Interviewer: The target is small ribosomal subunit protein uS11 from Dictyoglomus turgidum: MAKKKRTRGPKKEKRIVPVGVAHINSTFNNTIVTITDPEGNVLTWGSGGTAGFKGTKKGTPFAAQLAAEMAAKKAISEYGMKKVDVLVKGPGPGRETAIRALQAAGLEISLIKDVTPIPHNGCRPPRRRRV

The starting minibinder is: DDDDYSKGSELVEMMIEINYLFDELTSLVEENGPDDDDDEAYDELEEELDELEELLDEIFQDDKDVKEFKKKYEKLKNKIEKFMEALR

Folding the sequences together gives this model.
């Protein structure tokens, strides 16, 4: 059955996923933390918005802490998750606090890898130089 | 291809992409310096981004209409891209 609705899926689960991947996507305006199984299917997620923040507050390290905590606690409670590899992407200020929050919520971190694409000057207009 | 499992994975990826796009907009607005009209337009798009994120959260809790999310996503993405073009 395809769809009729779909409320199944990552929210209520009948399987145990003891090892997964935590994806931290940190921007200056928000941090989004997703926790997937090893195949990349999203099981839980959290963000500055799901933590209740709006606008500029979503980009704070505190919002990132809460986003990661929410995602991790759901992964632990609903999927029995124990360990994650962490893939971090983006330049935002919440990167480190999100990582620490995953660990503080009870996940063992096996690996941390920064997968941020490295931007090079050829891709950007350089008008901001000013003095 | 991993999206065959869950529509939620697709929507979260879209949300991640538009947050990165909004960061690019933020950089351009800051580069152009203070401007009341730019700041007002930026604030409006920031509110639309907040609303889109809330809708995604509701979809995960309540299985709300995925089509509405995708429509709002496309509209917001287009507005951000047009604003960025105007700033260059």
């Amino acid at each position: 059955m395809a769809k009729k609705k779909r409320t199944r899926g990552p929210k209520k689960e009948k399987r145990i996923v003891p090892v997964g991947v935590a994806h931290i996507n940190s921007t200056f305006n928000n941090t989004i933390v997703t926790i997937t199984d090893p195949e990349g299917n999203v099981l839980t997620w959290g963000s500055g918005g799901t933590a209740g923040f709006k606008g500029t507050k979503k980009g704070t390290p505190f919002a990132a802490q809460l986003a990661a905590e929410m995602a991790a606690k759901k992964a632990i409670s609903e999927y029995g998750m124990k360990k994650v590899d962490v893939l971090v992407k983006g330049p935002g200020p919440g990167r480190e606090t999100a990582i620490r929050a995953l660990q503080a919520a009870g996940l063992e971190i096996s690996l941390i890898k920064d997968v941020t694409p490295i931007p090079h000057n050829g891709c950007r207009p350089p008008r901001r130089r000013r003095v | 291809d991993d999206d065959d499992y869950s529509k939620g994975s697709e929507l979260v990826e879209m949300m991640i992409e538009i947050n990165y796009l909004f960061d690019e907009l933020t950089s351009l607005v800051e580069e152009n310096g203070p401007d009341d009209d730019d700041d007002e337009a930026y604030d409006e798009l920031e509110e639309e981004l907040d609303e889109l994120e809330e809708l995604l959260d509701e979809i995960f809790q309540d299985d709300k209409d995925v089509k509405e999310f995708k429509k709002k996503y496309e509209k917001l993405k287009n507005k951000i891209e047009k604003f960025m073009e105007a700033l260059r």

Designer: Every structure and binding effect here is computed, not measured.

Interviewer: In the binder's first helix, N19 hydrogen-bonds to target N30, F22 rests on N29, and D23 bonds to F28 and N29. In the second, E46 bonds to the target's T56 backbone. What would you expect from N19->D/F22->L/D23->K/E46->Y?

Designer: Expect much weaker binding. No reliable pose emerges. Disrupting several hydrogen bonds together may explain it, but no single mutation can be blamed.

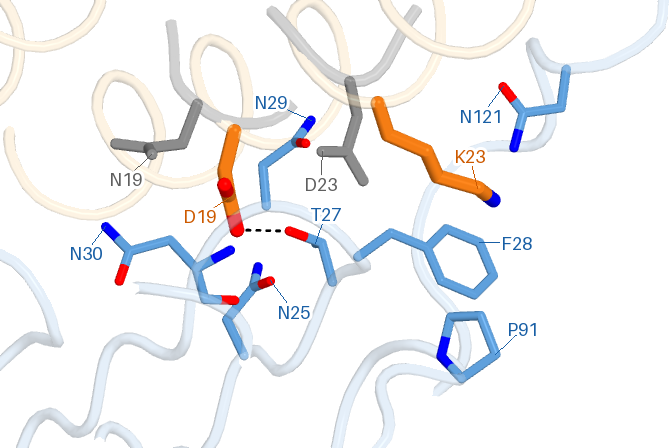
D23->K and N19->D near target T27, F28, N29 and N30, with old side chains gray, new ones orange and target residues blue. The close-ups each come from a single predicted structure, whose polar contacts are dashed; only those that persist from model to model count as bonds in the text.

Interviewer: Binder D62, in the second helix, has no steady target contact. Does D62->N sacrifice binding strength?

Designer: No, predicted strength is preserved. Asparagine makes no lasting contact either, so the lost charge seems unimportant. The parent stays.

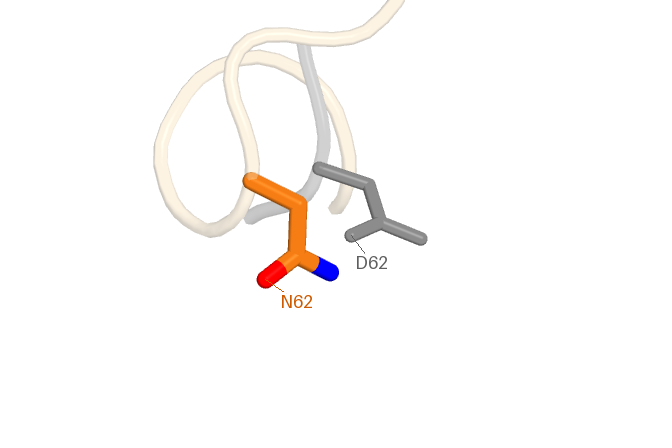
D62->N, with no target residue close enough to draw.

Interviewer: In the first helix, G8 has no steady contact and V12 leans on target T34. Evaluate G8->D/V12->L: better, worse or equivalent?

Designer: Better, by prediction, and it becomes the parent. L12 reaches target V42 and W45 as well as T34, while D8 grazes V42. Binder S9 loses a hydrogen bond, but the larger leucine plausibly compensates by covering hydrophobic surface. Neither mutation is isolated.

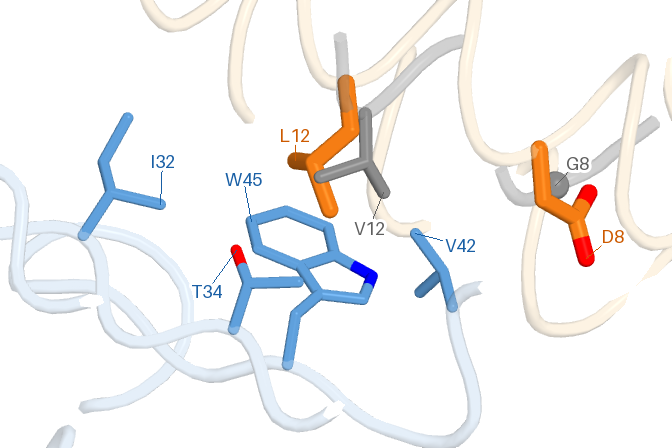
V12->L and G8->D beside target I32, T34, V42 and W45.

Interviewer: Besides L12's contacts, binder Y5 lies against target N41, V42 and L43, T26 bonds to N29, and E46 to T56. Does Y5->L/L12->H/T26->V/E46->N bind more tightly than the parent?

Designer: No, far less tightly in the prediction. The binder shifts, L5 only brushes target N41, and H12 loses T34. N46 bonds to target N29, but binder positions 23 and 26 lose their bonds to it. The combined losses probably matter.

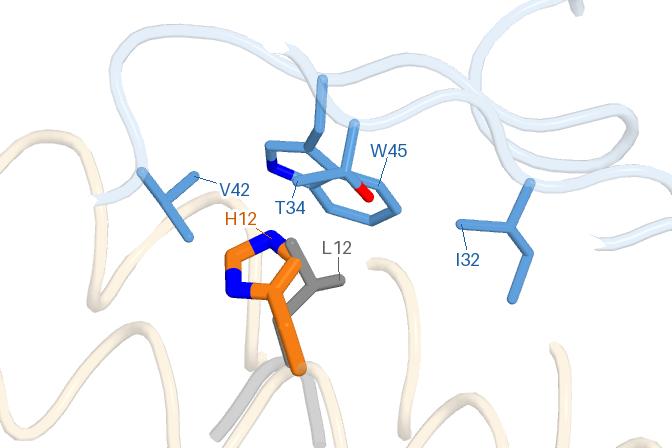
L12->H beside target I32, T34, V42 and W45.

Interviewer: Binder I16 sits on target N25 and I32. E53, in the second helix, bonds to target N30, S47 and G49 and forms a salt bridge with K58. Is it correct that I16->F/E53->N outperforms the parent?

Designer: No, it is predicted to underperform badly. The pose moves, F16 meets target N25, T27, K89 and G90, and N53 only skims N30 and I32. Shorter and uncharged, asparagine likely cannot sustain glutamate's network, though phenylalanine's bulk may contribute.

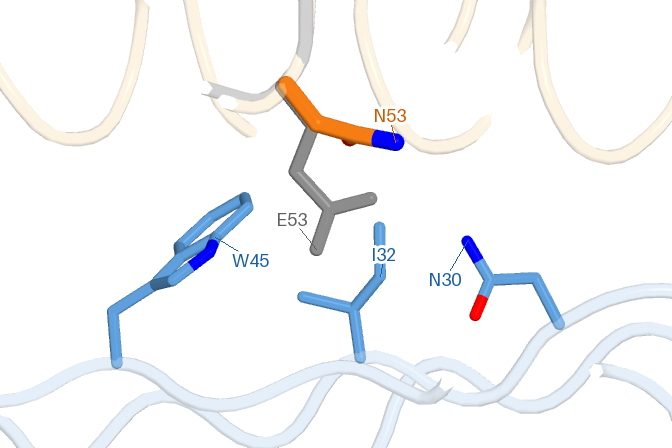
E53->N near target N30, I32 and W45, with the old binder overlaid on the new pose.

Interviewer: Binder L56, in the second helix, contacts target W45. What would you expect from L56->A?

Designer: Expect stronger binding; this is the new parent. Alanine still touches W45, the binder resettles, and its F60 gains target V42 and T44. A smaller side chain probably lets the helix sit more comfortably against the tryptophan.

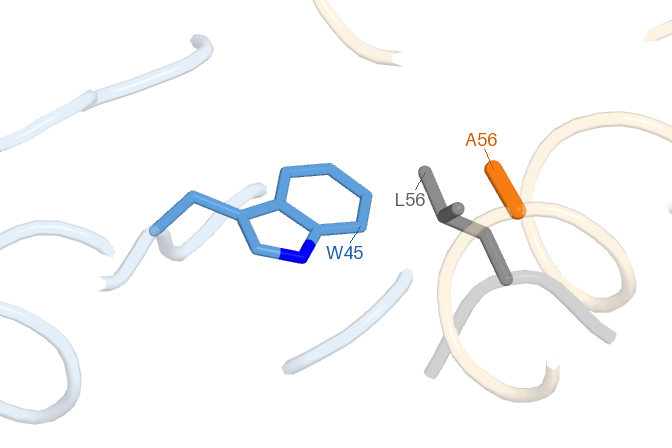
L56->A beside target W45.

Interviewer: Binder Y5 now bonds to target R15 and touches N41 and V42. Does Y5->N sacrifice strength?

Designer: No, computed strength holds. N5 bonds to target N41 and the V42 backbone, perhaps offsetting the lost R15 contact. The parent stays.

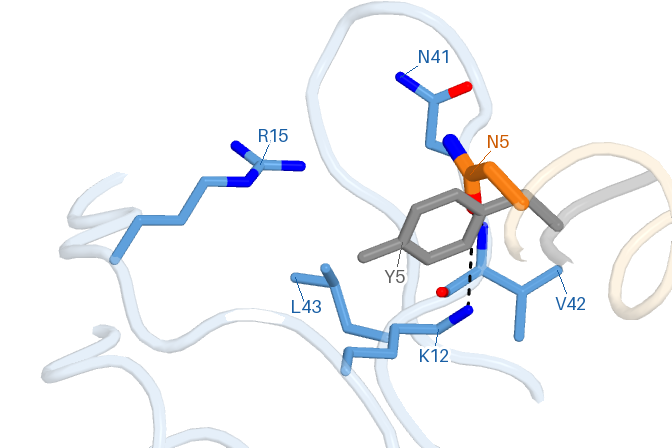
Y5->N near target R15, N41 and V42.

Interviewer: Y20, in the binder's first helix, now only grazes target T27. Evaluate Y5->N/Y20->F.

Designer: Equivalent, as modelled. N5 touches target N41, and F20 settles against N25, T27, K89 and G90. Binder D23 loses its bond to the target's N29 backbone, so gains and losses may cancel.

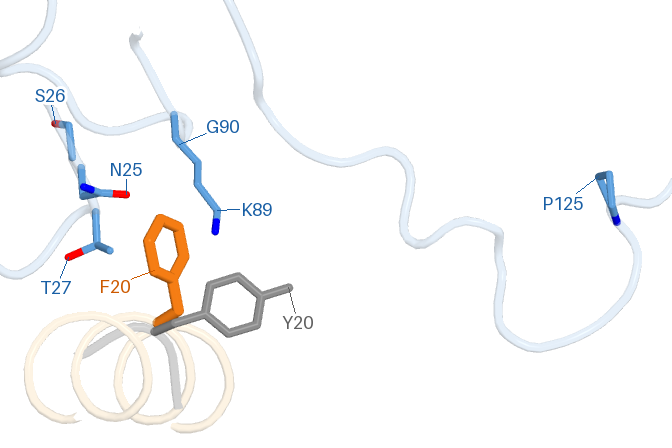
Y20->F near target N25, T27, K89 and G90.

Interviewer: Binder D65 is in a loop, without steady contact. Does Y20->F/D65->S bind more tightly than the parent?

Designer: No, about as tightly in the prediction. S65 stays unengaged, and F20's added contacts again accompany the loss of D23's bond. Neither F20 variant is carried forward.

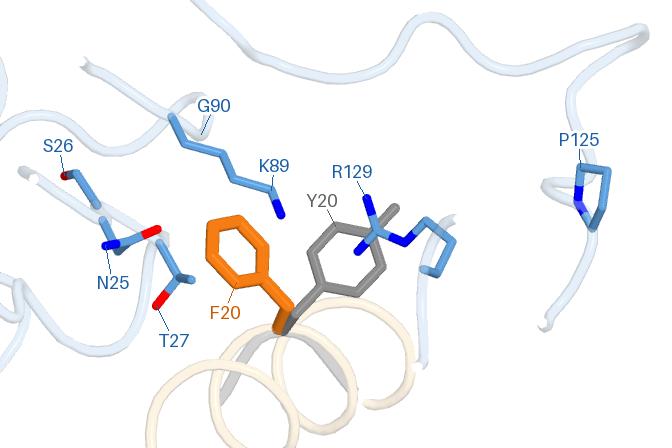
Y20->F facing target N25, T27, K89 and G90.

Interviewer: Binder Y42, in the second helix, brushes target N29, while loop residue D63 has no steady partner. Is it correct that Y42->R/D63->E outperforms the parent?

Designer: No, it is predicted to underperform. Neither new residue holds a contact, the pose shifts, and binder Y5 and D23 lose bonds to target R15 and the N29 backbone. Arginine may suit this lysine-rich target poorly, but that is a guess.

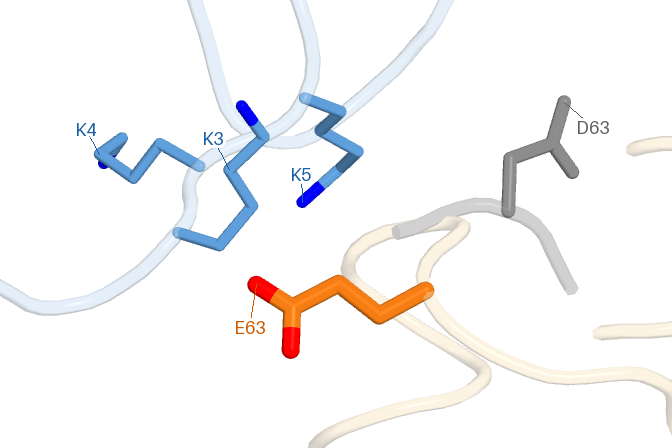
D63->E near target K3, K4 and K5, with the old binder overlaid on the new pose.

Interviewer: Binder Y20 still grazes target T27, and binder E54 pairs with target K54. D62 and the terminal R88 lack steady contacts. What would you expect from Y20->F/E54->L/D62->R/R88->Q?

Designer: Expect stronger binding, making this the parent. F20 makes its earlier contacts, and D23 again loses the N29 backbone bond. L54 gives up the salt bridge and skims target G49, while R62 and Q88 remain free. Binder Q61 gains a bond to target K74, which may help. F20 brought no gain before, so the other mutations probably contribute.

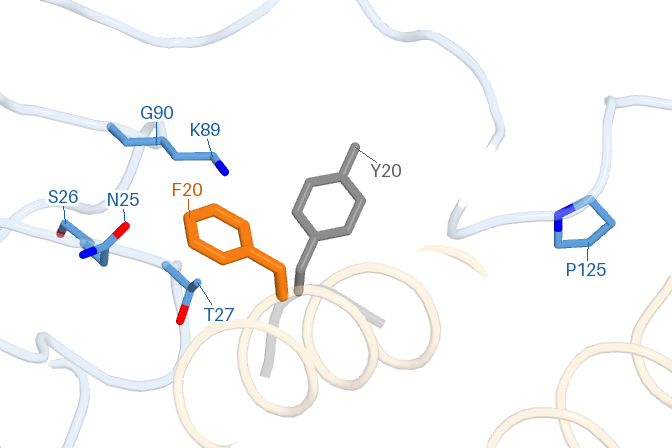
Y20->F alongside target N25, T27, K89 and G90.

Interviewer: In the first helix, M15 just reaches target I32, and F20 covers the patch around N25. Does M15->L/F20->Y sacrifice strength?

Designer: No, predicted strength is preserved. L15 contacts target I32 and W45, Y20 bonds to N25 and the K89 backbone, and binder D23 recovers its bond. Either ring seems acceptable, and the parent stays.

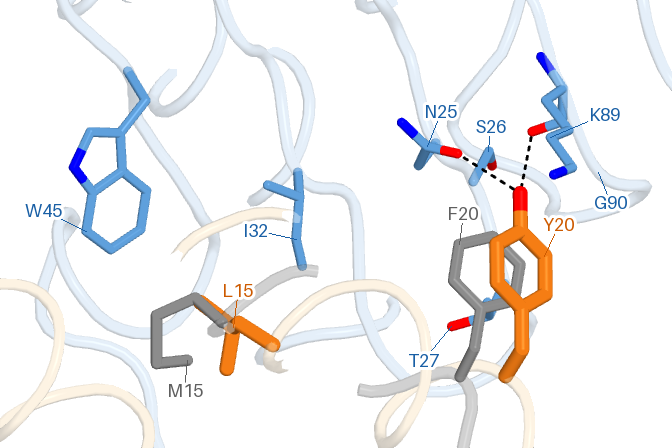
F20->Y and M15->L near target N25, I32, W45 and K89.

Interviewer: Binder A41, in the second helix, has no steady contact. Evaluate A41->E.

Designer: Equivalent, by computation. Glutamate finds no partner either, presumably lying outside the interface.

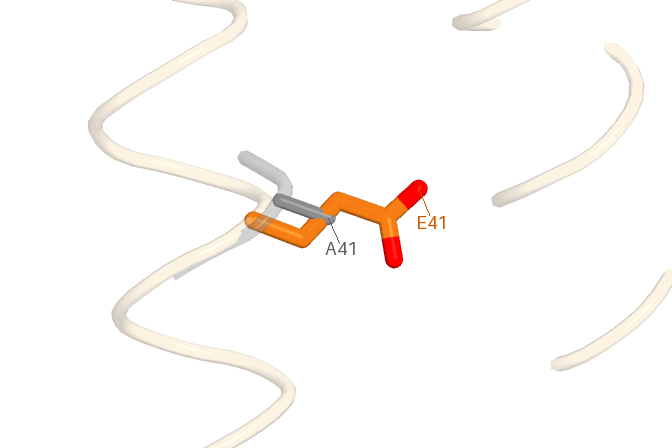
A41->E, with no target residue close enough to draw.

Interviewer: At the binder's ends, D1 grazes target N41 and Q88 is free. Does D1->A/Q88->M bind more tightly than the parent?

Designer: No, predicted binding is about the same. A1 has no steady contact and M88 brushes target R127, so the ends seem to matter little.

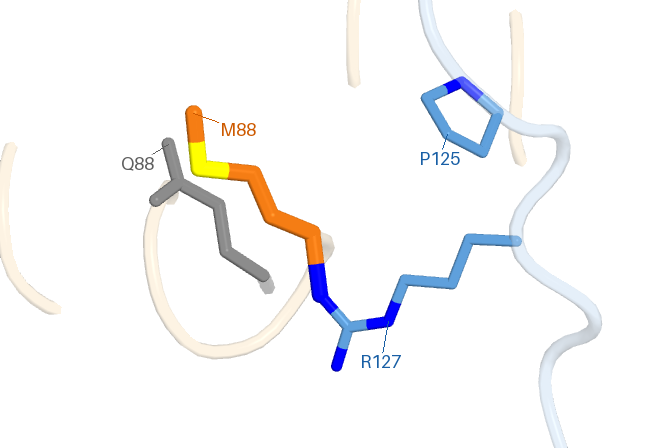
Q88->M near target P125 and R127.

Interviewer: Binder D23 bonds to target F28 and N29, and D57 lies against W45 and T50. First-helix E24 and L28 lack steady contacts. Is it correct that D23->L/E24->L/L28->I/D57->N outperforms the parent?

Designer: No, it is predicted to fall far short. L23 touches target T27, F28 and P91, but its side chain cannot hydrogen-bond. N57 keeps the old contacts, and L24 and I28 make none. Binder N19 and Q61 also lose their bonds. Losing D23 is a plausible cause, though three acidic groups vanish together.

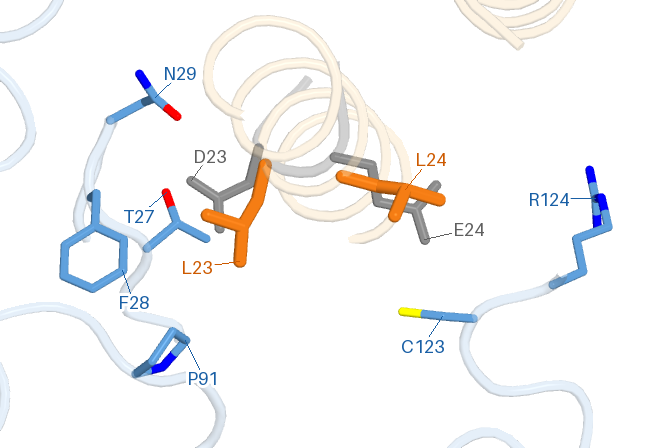
D23->L and E24->L near target T27, F28, N29 and P91.

Interviewer: With D57 against target W45 and T50, and loop residue D65 free, what would you expect from D57->S/D65->V?

Designer: Expect much weaker binding. S57 keeps only W45, V65 is unengaged, and the pose shifts. Binder N19 leaves target I32, and Q61's bond to K74 disappears. Since position 65 tolerated serine earlier, I suspect the loss of D57's reach or charge, though valine could disturb the loop.

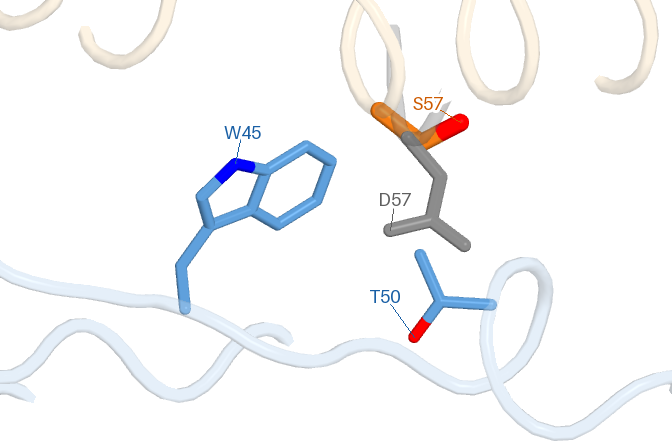
D57->S beside target W45 and T50.

Interviewer: In this parent, Y5 rests only on target N41. Does Y5->N sacrifice strength?

Designer: No, modelled strength holds despite a shifted pose. Asparagine keeps that contact and adds a hydrogen bond, suggesting the ring is dispensable. The parent stays.

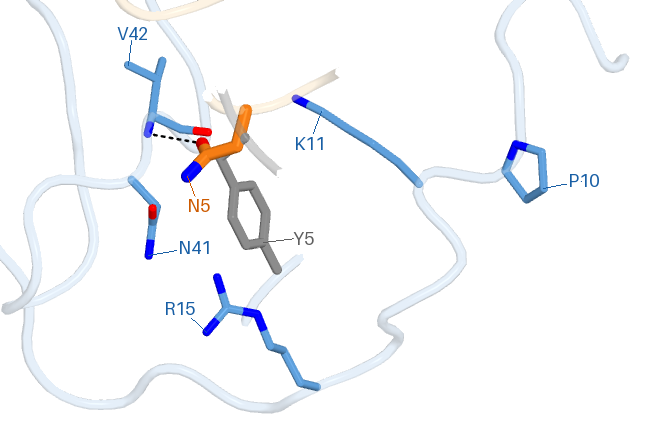
Y5->N near target R15, N41 and V42.

Interviewer: Binder E24 is free, while E53 engages target N30, S47, G49 and K58. Evaluate E24->K/E53->R.

Designer: A far worse binder by prediction, with no dependable pose. Arginine would put positive charge beside target K58 and likely break the network, although the reversal at binder position 24 may contribute.

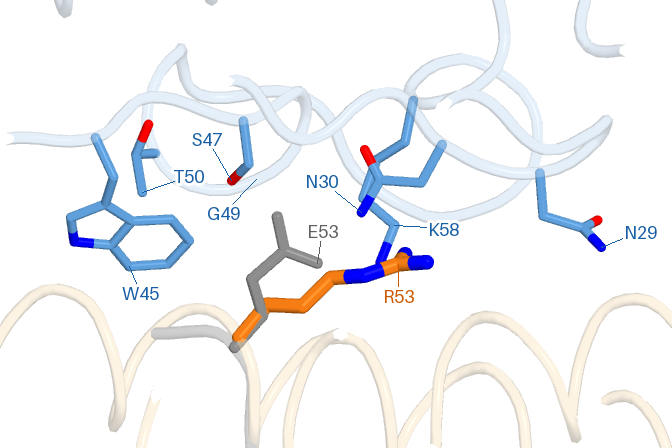
E53->R near target N30, S47, G49 and K58, with the variant overlaid on the parent's pose.

Interviewer: Which design is best overall?

Designer: The one carrying G8->D/V12->L/Y20->F/E54->L/L56->A/D62->R/R88->Q, predicted to bind far better than the start, with a confidently modelled interface: DDDDYSKDSELLEMMIEINFLFDELTSLVEENGPDDDDDEAYDELEEELDELELLADEIFQRDKDVKEFKKKYEKLKNKIEKFMEALQ

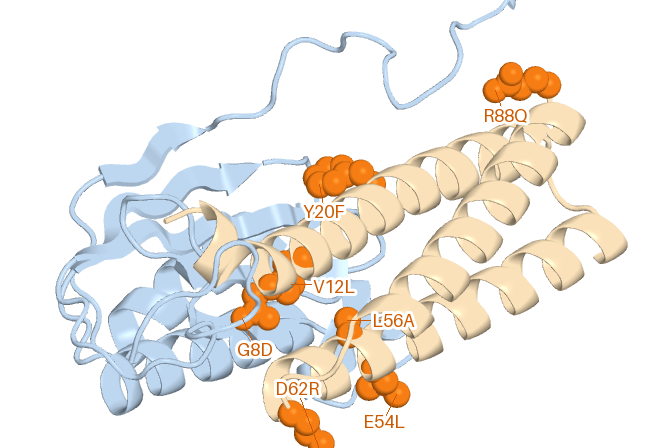
The final complex, with the target pale blue, the binder pale orange and side chains that differ from the start as orange spheres.

Interviewer: What does this target want from a binder?

Designer: The predictions favor polar groups around target N29, N30 and K58, supplied by binder N19, D23, T26, Y42, D50 and E53. Around target W45 they favor fitted hydrophobic side chains: leucine at binder position 12, a small alanine at 56 and phenylalanine at 60, with aspartate kept at 57. Binder I16 and an aromatic ring at 20 cover the patch around target N25, while Q61 bonds to K74. Binder positions 1, 5, 41, 62 and 88 look tolerant.

The predictions argue against replacing the binder's acidic D23, E46, E53 or D57. Every variant that does so fares far worse, although each carries other mutations too.